The starting design was an 83-residue helical minibinder against the UPF0311 protein A2W34_03025 from unclassified Chloroflexota. Every structure and outcome described here came from computation, and none from a laboratory measurement.

Target sequence: MDEPRFEPLFDMKVELEPPQMIGQTPQGNRQIFYVRSGTFEGPRMKGEVLPGGGDWFLLRPDNVGELDVRGTLKTHDDALIYATYRGIFSASQEAWEKIYRGDPVDRDQYYFYTAPMFQTSAPAYLWLNRILAVGIGSPVPGGVSYQVFALA

Starting binder: SKEDLLNRFYNALAFALSLLNNQKDIQEILKEAKKAMKEYPDEGIAILKKSKNSKEILNDMRDFFKSKGKDKVAEKLDRLMAQ

Predicted starting complex, target first:
């Protein structure tokens, strides 16, 4: 049986604007988080997360959050990369309370993983168009952090 | 910082209110809370530090509004929590 292998792509930290609380809709608890700023750094690439992106987050009645993220990465050498993520952020009601207060929450109190995909026309980064990736997410006060791995 | 704690308080309150129905009343309560915290920021920070969950935050905010003579806002919050 072949087993998937993953290699580090980058670590990323994102600072978010305060959420726009759409609230209880028939689809669930809709919340929109715009990106204020961010950084990423890894073995092959580093740079910043540009403002203007966001997460059109849906918190379901069963306490599962569905991420729908779109944004732009700008590398230190001025390449632009479109990043988009789907993801699952599942936690108990008690853990969600801690997260929104900005209190520490242990990693075993939530399930937070993403499937990022990338698009770019920059020659040095064209390989990003040909990979699948996974992210391990962590809530932090005022934002989120990710450890991102490429499927090798 | 004191501003960071206030922002955490606002995020926690916004989340607690988002669990309720009626967006108009929720936005009005958030507006009244922000107005009040210009004058009483330490009380908002105390609510953040004292409260363990959204129910406690909402109850403490109701009591806060009552203590400041904002009975109509407190009653509105009570009505929302009863739904």
């Amino acid at each position: 049986m072949d087993e998937p292998r993953f290699e580090p792509l980058f670590d990323m930290k994102v600072e978010l604007e305060p959420p726009q609380m759409i609230g209880q809709t028939p689809q669930g608890n809709r919340q929109i988080f715009y990106v204020r700023s961010g950084t990423f750094e890894g073995p092959r690439m580093k740079g910043e997360v540009l403002p203007g992106g966001g997460d059109w987050f849906l918190l379901r009645p069963d306490n599962v959050g569905e991420l729908d993220v779109r944004g732009t990465l700008k590398t230190h050498d001025d390449a632009l990369i479109y990043a988009t993520y789907r993801g699952i952020f599942s936690a108990s009601q008690e853990a969600w309370e801690k997260i929104y207060r900005g209190d520490p929450v242990d990693r075993d109190q939530y399930y937070f993983y993403t499937a990022p995909m990338f698009q770019t026309s920059a020659p040095a980064y064209l390989w990003l168009n040909r990979i699948l990736a996974v992210g391990i997410g962590s809530p932090v006060p005022g934002g989120v952090s990710y450890q991102v791995f490429a499927l090798a | 910082s004191k501003e960071d704690l206030l922002n955490r308080f606002y995020n926690a309150l916004a989340f607690a209110l988002s669990l309720l129905n009626n967006q108009k009343d929720i936005q009005e309560i958030l507006k009244e809370a922000k107005k009040a915290m210009k004058e009483y920021p330490d009380e908002g920070i105390a609510i953040l530090k004292k409260s363990k969950n959204s129910k406690e935050i909402l109850n403490d905010m109701r009591d806060f509004f009552k203590s400041k003579g904002k009975d109509k806002v407190a009653e509105k919050l009570d009505r929302l929590m009863a739904q």

Helix 1 supplied most of the interface. Its Phe15 lay against target Leu59, Trp96, Glu97 and Tyr100, while its Arg8 formed a salt bridge with target Asp103 and a hydrogen bond to the backbone of target Arg101. Binder Ala14 and Ser18 rested on target Met21, and binder Ala12 and Leu48 on target Arg101. Binder Gln23 hydrogen-bonded to the backbone of target Ile22, and binder Ser54 to target Glu97.

Each candidate was made by mutating the best binder so far, called the parent.

## Candidate 1: L19P and S54N

L19P with S54N was predicted to weaken binding greatly. Binder Leu19 had only grazed the target, whereas Pro19 lay against target Asn29. The binder adopted a different pose, and its position 54 lost the hydrogen bonds to target Glu97. Proline lacks a backbone NH and may have distorted helix 1, although the pair did not isolate that effect.

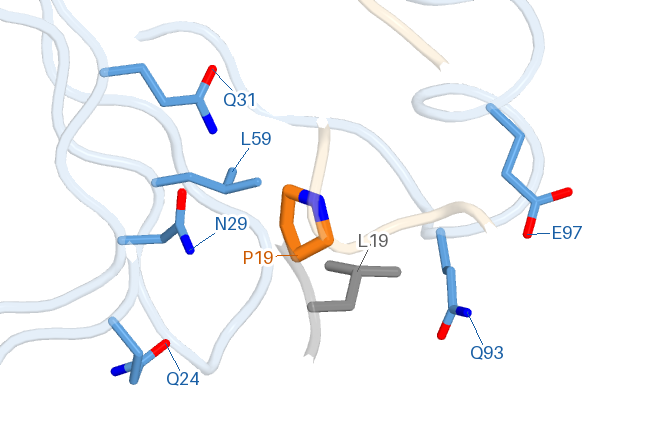
L19P near target Gln24, Asn29 and Gln93, with the old side chain gray, the new one orange and target residues blue. Only one of the repeated predictions is pictured each time, with dashes for its possible hydrogen bonds; the text goes by what most predictions agree on, which may be fewer bonds.

## Candidate 2: R8V and S18M

The R8V and S18M mutations hurt predicted binding. In helix 1, Val8 touched target Arg101 and Pro141 but could not replace the salt bridge to Asp103. Binder Met18 gained packing against target Leu59 while giving up serine's hydrogen bonds. The added nonpolar contact apparently did not repay the polar interactions lost.

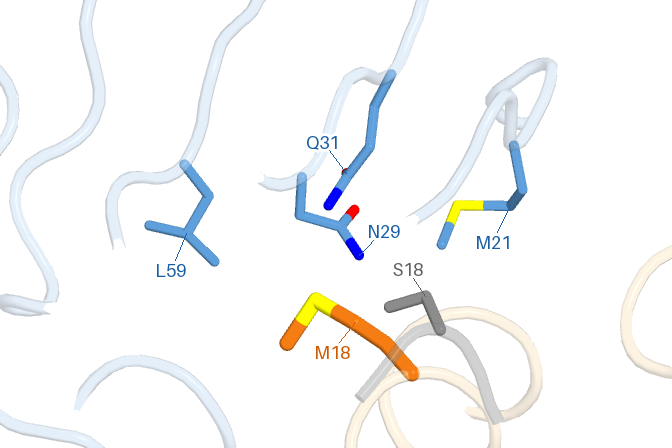
S18M beside target Met21, Asn29, Gln31 and Leu59.

## Candidate 3: L48E

Introducing L48E into helix 3 lowered the expected affinity. Leucine's packing against target Arg101 became a salt bridge, but the new carboxylate also lay near target Asp103, and binder Ala12 lost its contact with Arg101. Charge repulsion and poorer packing probably outweighed the new ion pair.

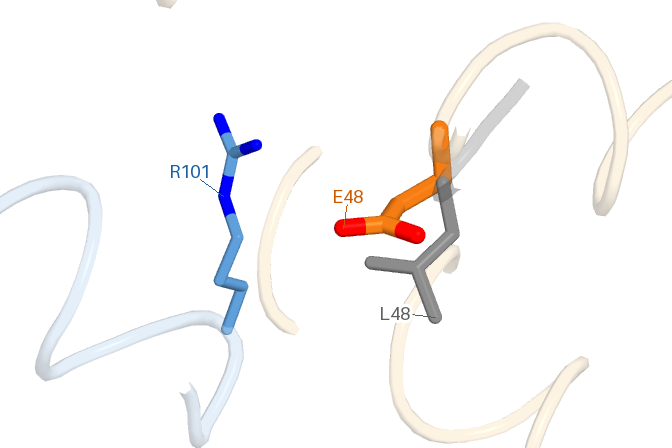
L48E beside target Arg101.

## Candidate 4: F15L and I57L

With F15L and I57L, computed affinity worsened. Binder Leu15 still met target Glu97 and Tyr100 but no longer reached Leu59 or Trp96. Position 57, in helix 4, had little target contact before or after, so loss of the broad aromatic ring seemed the likelier cause.

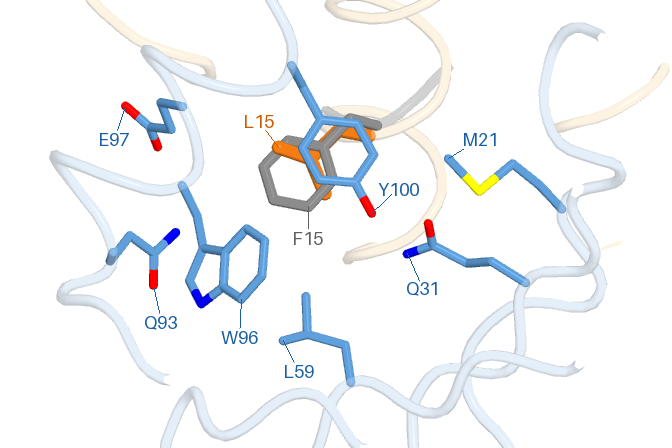
F15L among target Leu59, Trp96, Glu97 and Tyr100.

## Candidate 5: N11T

N11T was predicted to strengthen binding. In helix 1, Asn11 had only brushed the target, whereas Thr11 settled against target Pro19. Binder Asn7 also gained contact with target Pro18, although binder Phe15 drew away from target Leu59. Threonine's compact, methyl-bearing side chain plausibly suited the nonpolar proline ring. This candidate became the parent.

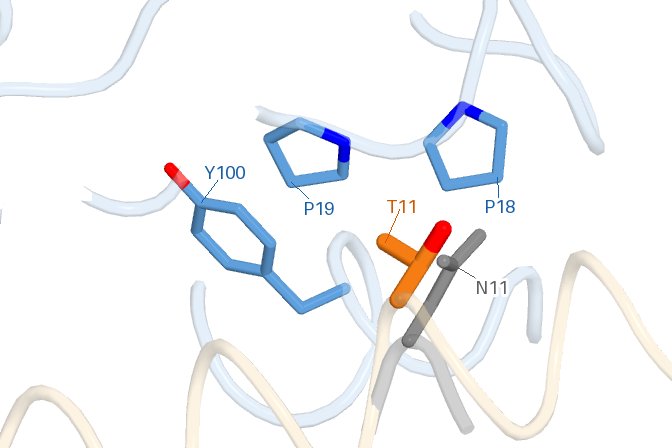
N11T beside target Pro18, Pro19 and Tyr100.

## Candidate 6: N7V and K52E

The N7V and K52E pair impaired modelled binding. Binder Val7 met target Pro18 as asparagine had, and the binder's loop position 52 remained at the fringe of target Arg101. These nearly unchanged contacts did not explain the decline.

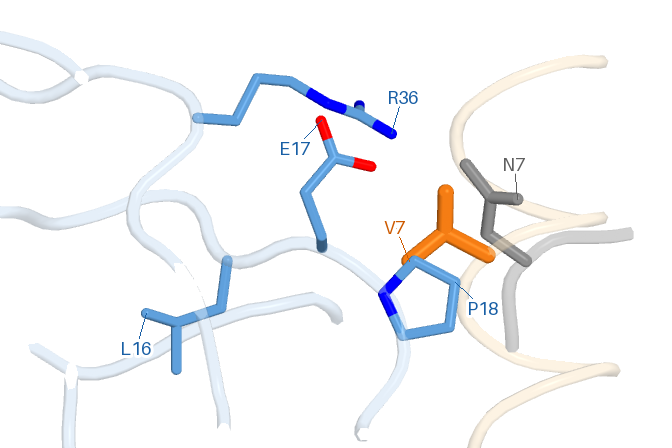
N7V near target Leu16, Glu17, Pro18 and Arg36.

## Candidate 7: F15Y and S51G

Giving the binder F15Y and S51G left predicted binding about the same. Its Tyr15 kept an aromatic ring against target Tyr100 and also met Glu97. In the binder's loop, position 51 lost its backbone hydrogen bond to target Arg101, but neighboring Lys52 gained one, perhaps compensating. The parent was retained.

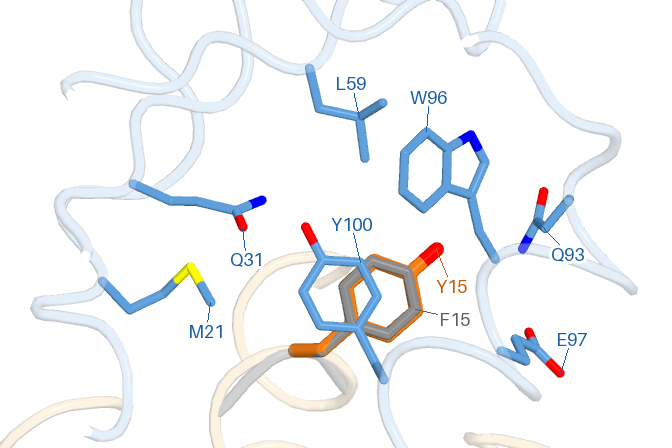
F15Y among target Leu59, Trp96, Glu97 and Tyr100.

## Candidate 8: F15Y and Q27E

With F15Y and Q27E, computed affinity was roughly maintained. Binder Tyr15 again lay against target Tyr100, while Glu27 in helix 2 lost glutamine's hydrogen bond to the backbone of target Met21. Together with the previous candidate, this suggested that tyrosine was tolerated and that this hydrogen bond mattered little. Neither mutation was kept.

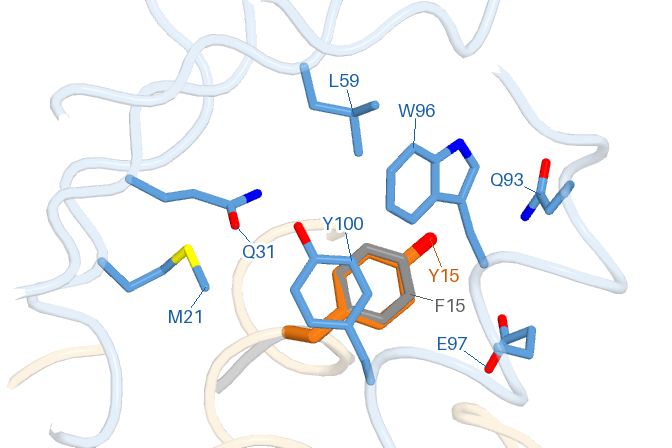
F15Y with target Met21, Leu59, Trp96 and Tyr100 around it.

## Candidate 9: Q27R and L48I

Q27R with L48I was predicted to weaken binding. Binder Arg27 made no lasting contact with the target. Binder Ile48 rested on target Arg101 without the backbone hydrogen bond seen with leucine, although binder Lys52 gained one. Since losing the position 27 contact had been tolerated before, the branched isoleucine or the added positive charge may have been responsible.

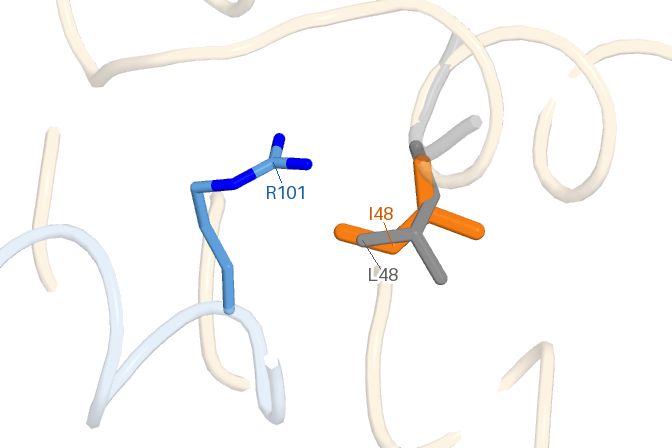
L48I beside target Arg101.

## Candidate 10: L19K and S54N

The L19K and S54N mutations helped predicted binding. In helix 4, Asn54 preserved serine's hydrogen bonds to target Glu97 and added packing against it. Binder Lys19 made only glancing contacts, but nearby Phe15 regained target Leu59 and Trp96. Neither mutation could be credited alone, and both entered the parent. Because S54N also appeared in candidate 1, proline now looked the likelier cause of that earlier loss.

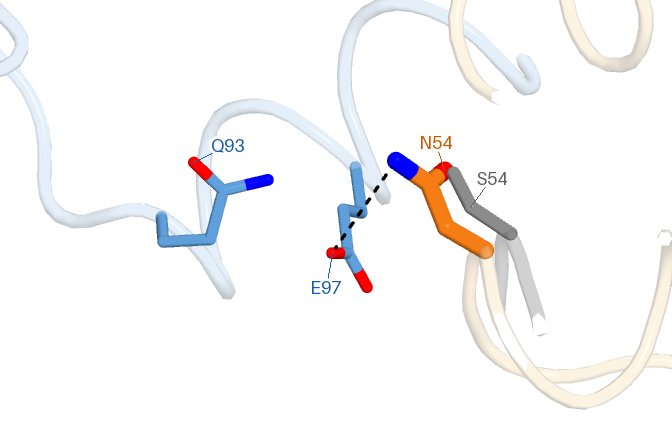
S54N beside target Gln93 and Glu97.

## Candidate 11: T11Y and K52R

Introducing T11Y and K52R caused a large loss of expected affinity. Binder Tyr11 reached beyond target Pro19 to Phe33 and Gly142 and hydrogen-bonded to the target backbone at Leu16 and Glu17. Binder Arg52 gained a backbone hydrogen bond to target Arg101, while binder Asn7 lost target Pro18. The richer contacts did not account for the outcome, though the bulky ring may have crowded a site better suited to threonine.

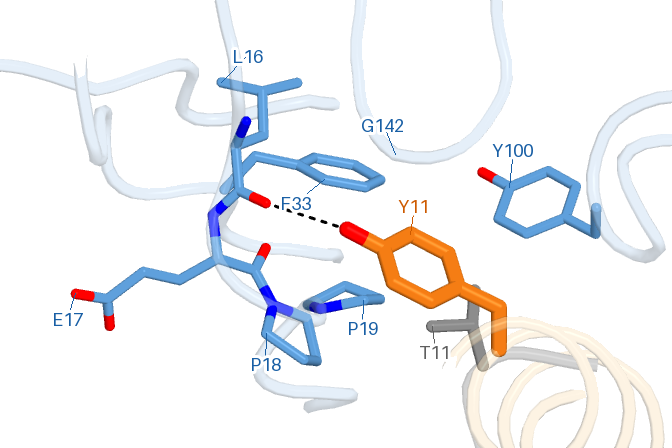
T11Y among target Leu16, Glu17, Pro18, Pro19, Phe33 and Gly142.

## Candidate 12: Q23E and K52Y

With Q23E and K52Y, modelled affinity fell. In helix 2, Gln23 had hydrogen-bonded to the backbone of target Ile22, which Glu23 scarcely reached. A carboxylate cannot donate a hydrogen bond as an amide can, which offered a likely explanation. Binder Tyr52, like the lysine, only skimmed target Arg101.

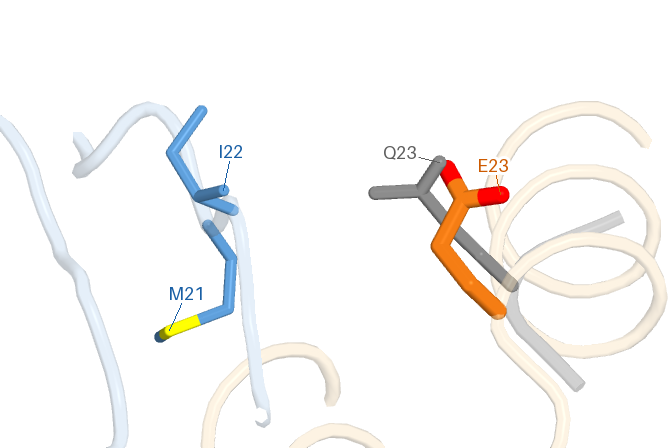
Q23E beside target Met21 and Ile22.

## Candidate 13: N7D and L20F

N7D with L20F was predicted to strengthen binding. Binder Asp7 kept the contact with target Pro18 and added a salt bridge to target Arg36. The binder's loop position 20 remained marginal to target Gln24, though its Ser18 recovered a backbone hydrogen bond there. Adding a complementary charge without changing shape seemed the likelier benefit, and both mutations were carried forward.

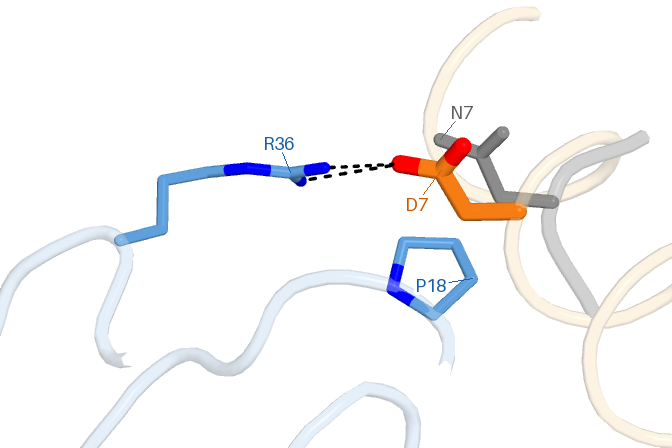
N7D beside target Pro18 and Arg36.

## Candidate 14: D7N and T11N

The D7N and T11N reversions hurt predicted binding. Restoring the binder's original asparagines removed the salt bridge to target Arg36 and loosened packing against target Pro18, Pro19 and Tyr100. Binder Ala14 also lost target Met21. This supported the joint value of aspartate and threonine on this stretch of helix 1.

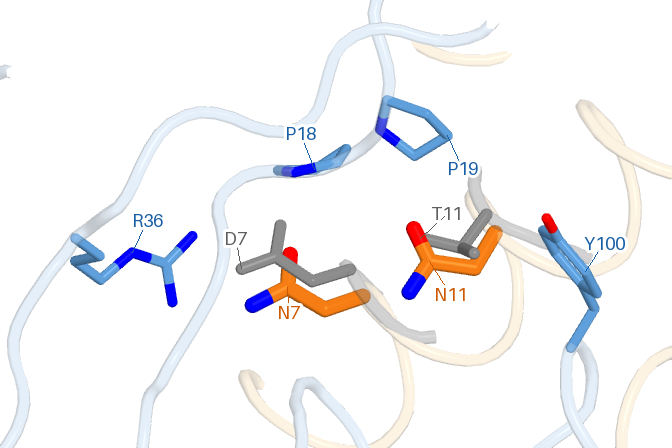
T11N and D7N near target Pro18, Pro19, Arg36 and Tyr100.

## Candidate 15: F15M and L48R

Giving the binder F15M and L48R sharply reduced expected affinity. Its Met15 retained only target Tyr100 from the patch that phenylalanine had covered. Binder Arg48 bonded to target Asp103 and the Arg101 backbone, but binder Arg8 lost those same interactions. The new arginine appeared to displace the existing one, probably compounding the loss of the ring.

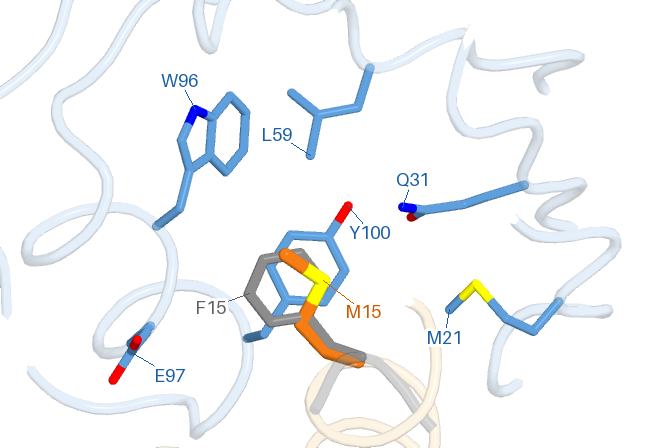
F15M among target Leu59, Trp96, Glu97 and Tyr100.

## Candidate 16: R8N and Q27K

With R8N and Q27K, computed affinity worsened greatly. The binder's short, neutral Asn8 made neither the salt bridge to target Asp103 nor the hydrogen bond to the Arg101 backbone, and its Asn54 lost a hydrogen bond to target Glu97. Binder position 27 went from faint contact with target Met21 to no steady contact, so removal of Arg8 was the more probable cause.

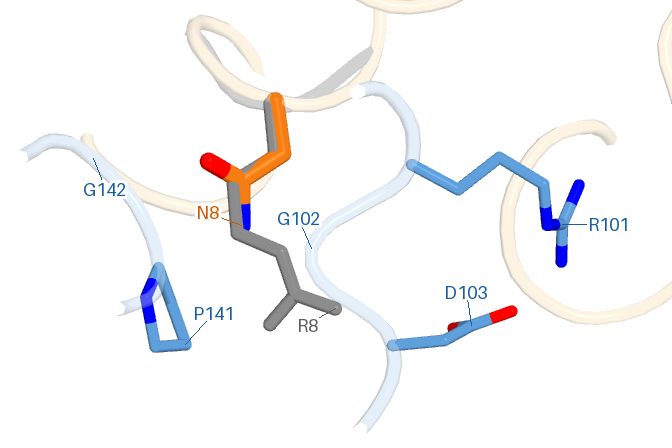
R8N near target Arg101, Gly102, Asp103 and Pro141.

## The final design

The best design was candidate 13, which carried N7D, N11T, L19K, L20F and S54N. It was predicted to bind far better than the starting design, and its interface was modelled with confidence.

Final binder: SKEDLLDRFYTALAFALSKFNNQKDIQEILKEAKKAMKEYPDEGIAILKKSKNNKEILNDMRDFFKSKGKDKVAEKLDRLMAQ

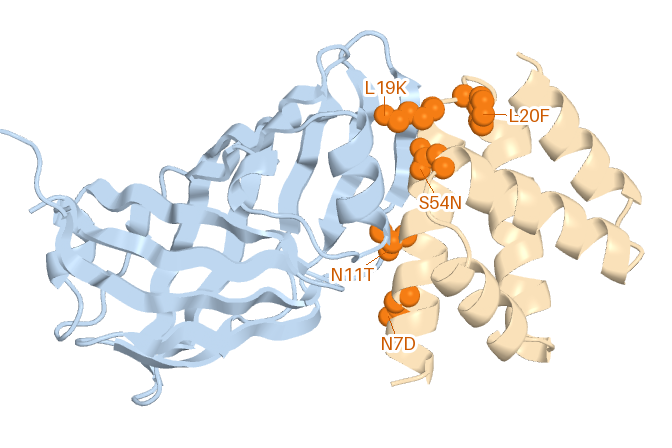
The final complex, with the target pale blue, the binder pale orange and side chains that differ from the start as orange spheres.

The predictions favored an interface carried by binder helix 1. They preferred an acidic residue at position 7 facing target Arg36, arginine at 8 reaching target Asp103, a compact threonine at 11 against target Pro19, and an aromatic ring at 15 beside target Trp96 and Tyr100. Around this core they favored hydrogen bonding from binder Ser18 to target Asn29, binder Gln23 to target Ile22 and binder Asn54 to target Glu97, with an uncharged leucine at binder position 48 beside target Arg101.

In the binder, the predictions argued against proline at 19, a bulky ring at 11, a shorter neutral residue at 8, a nonaromatic residue at 15, and either charge at 48. Only N11T and L48E were tested alone, so the other preferences remained inferences from paired mutations.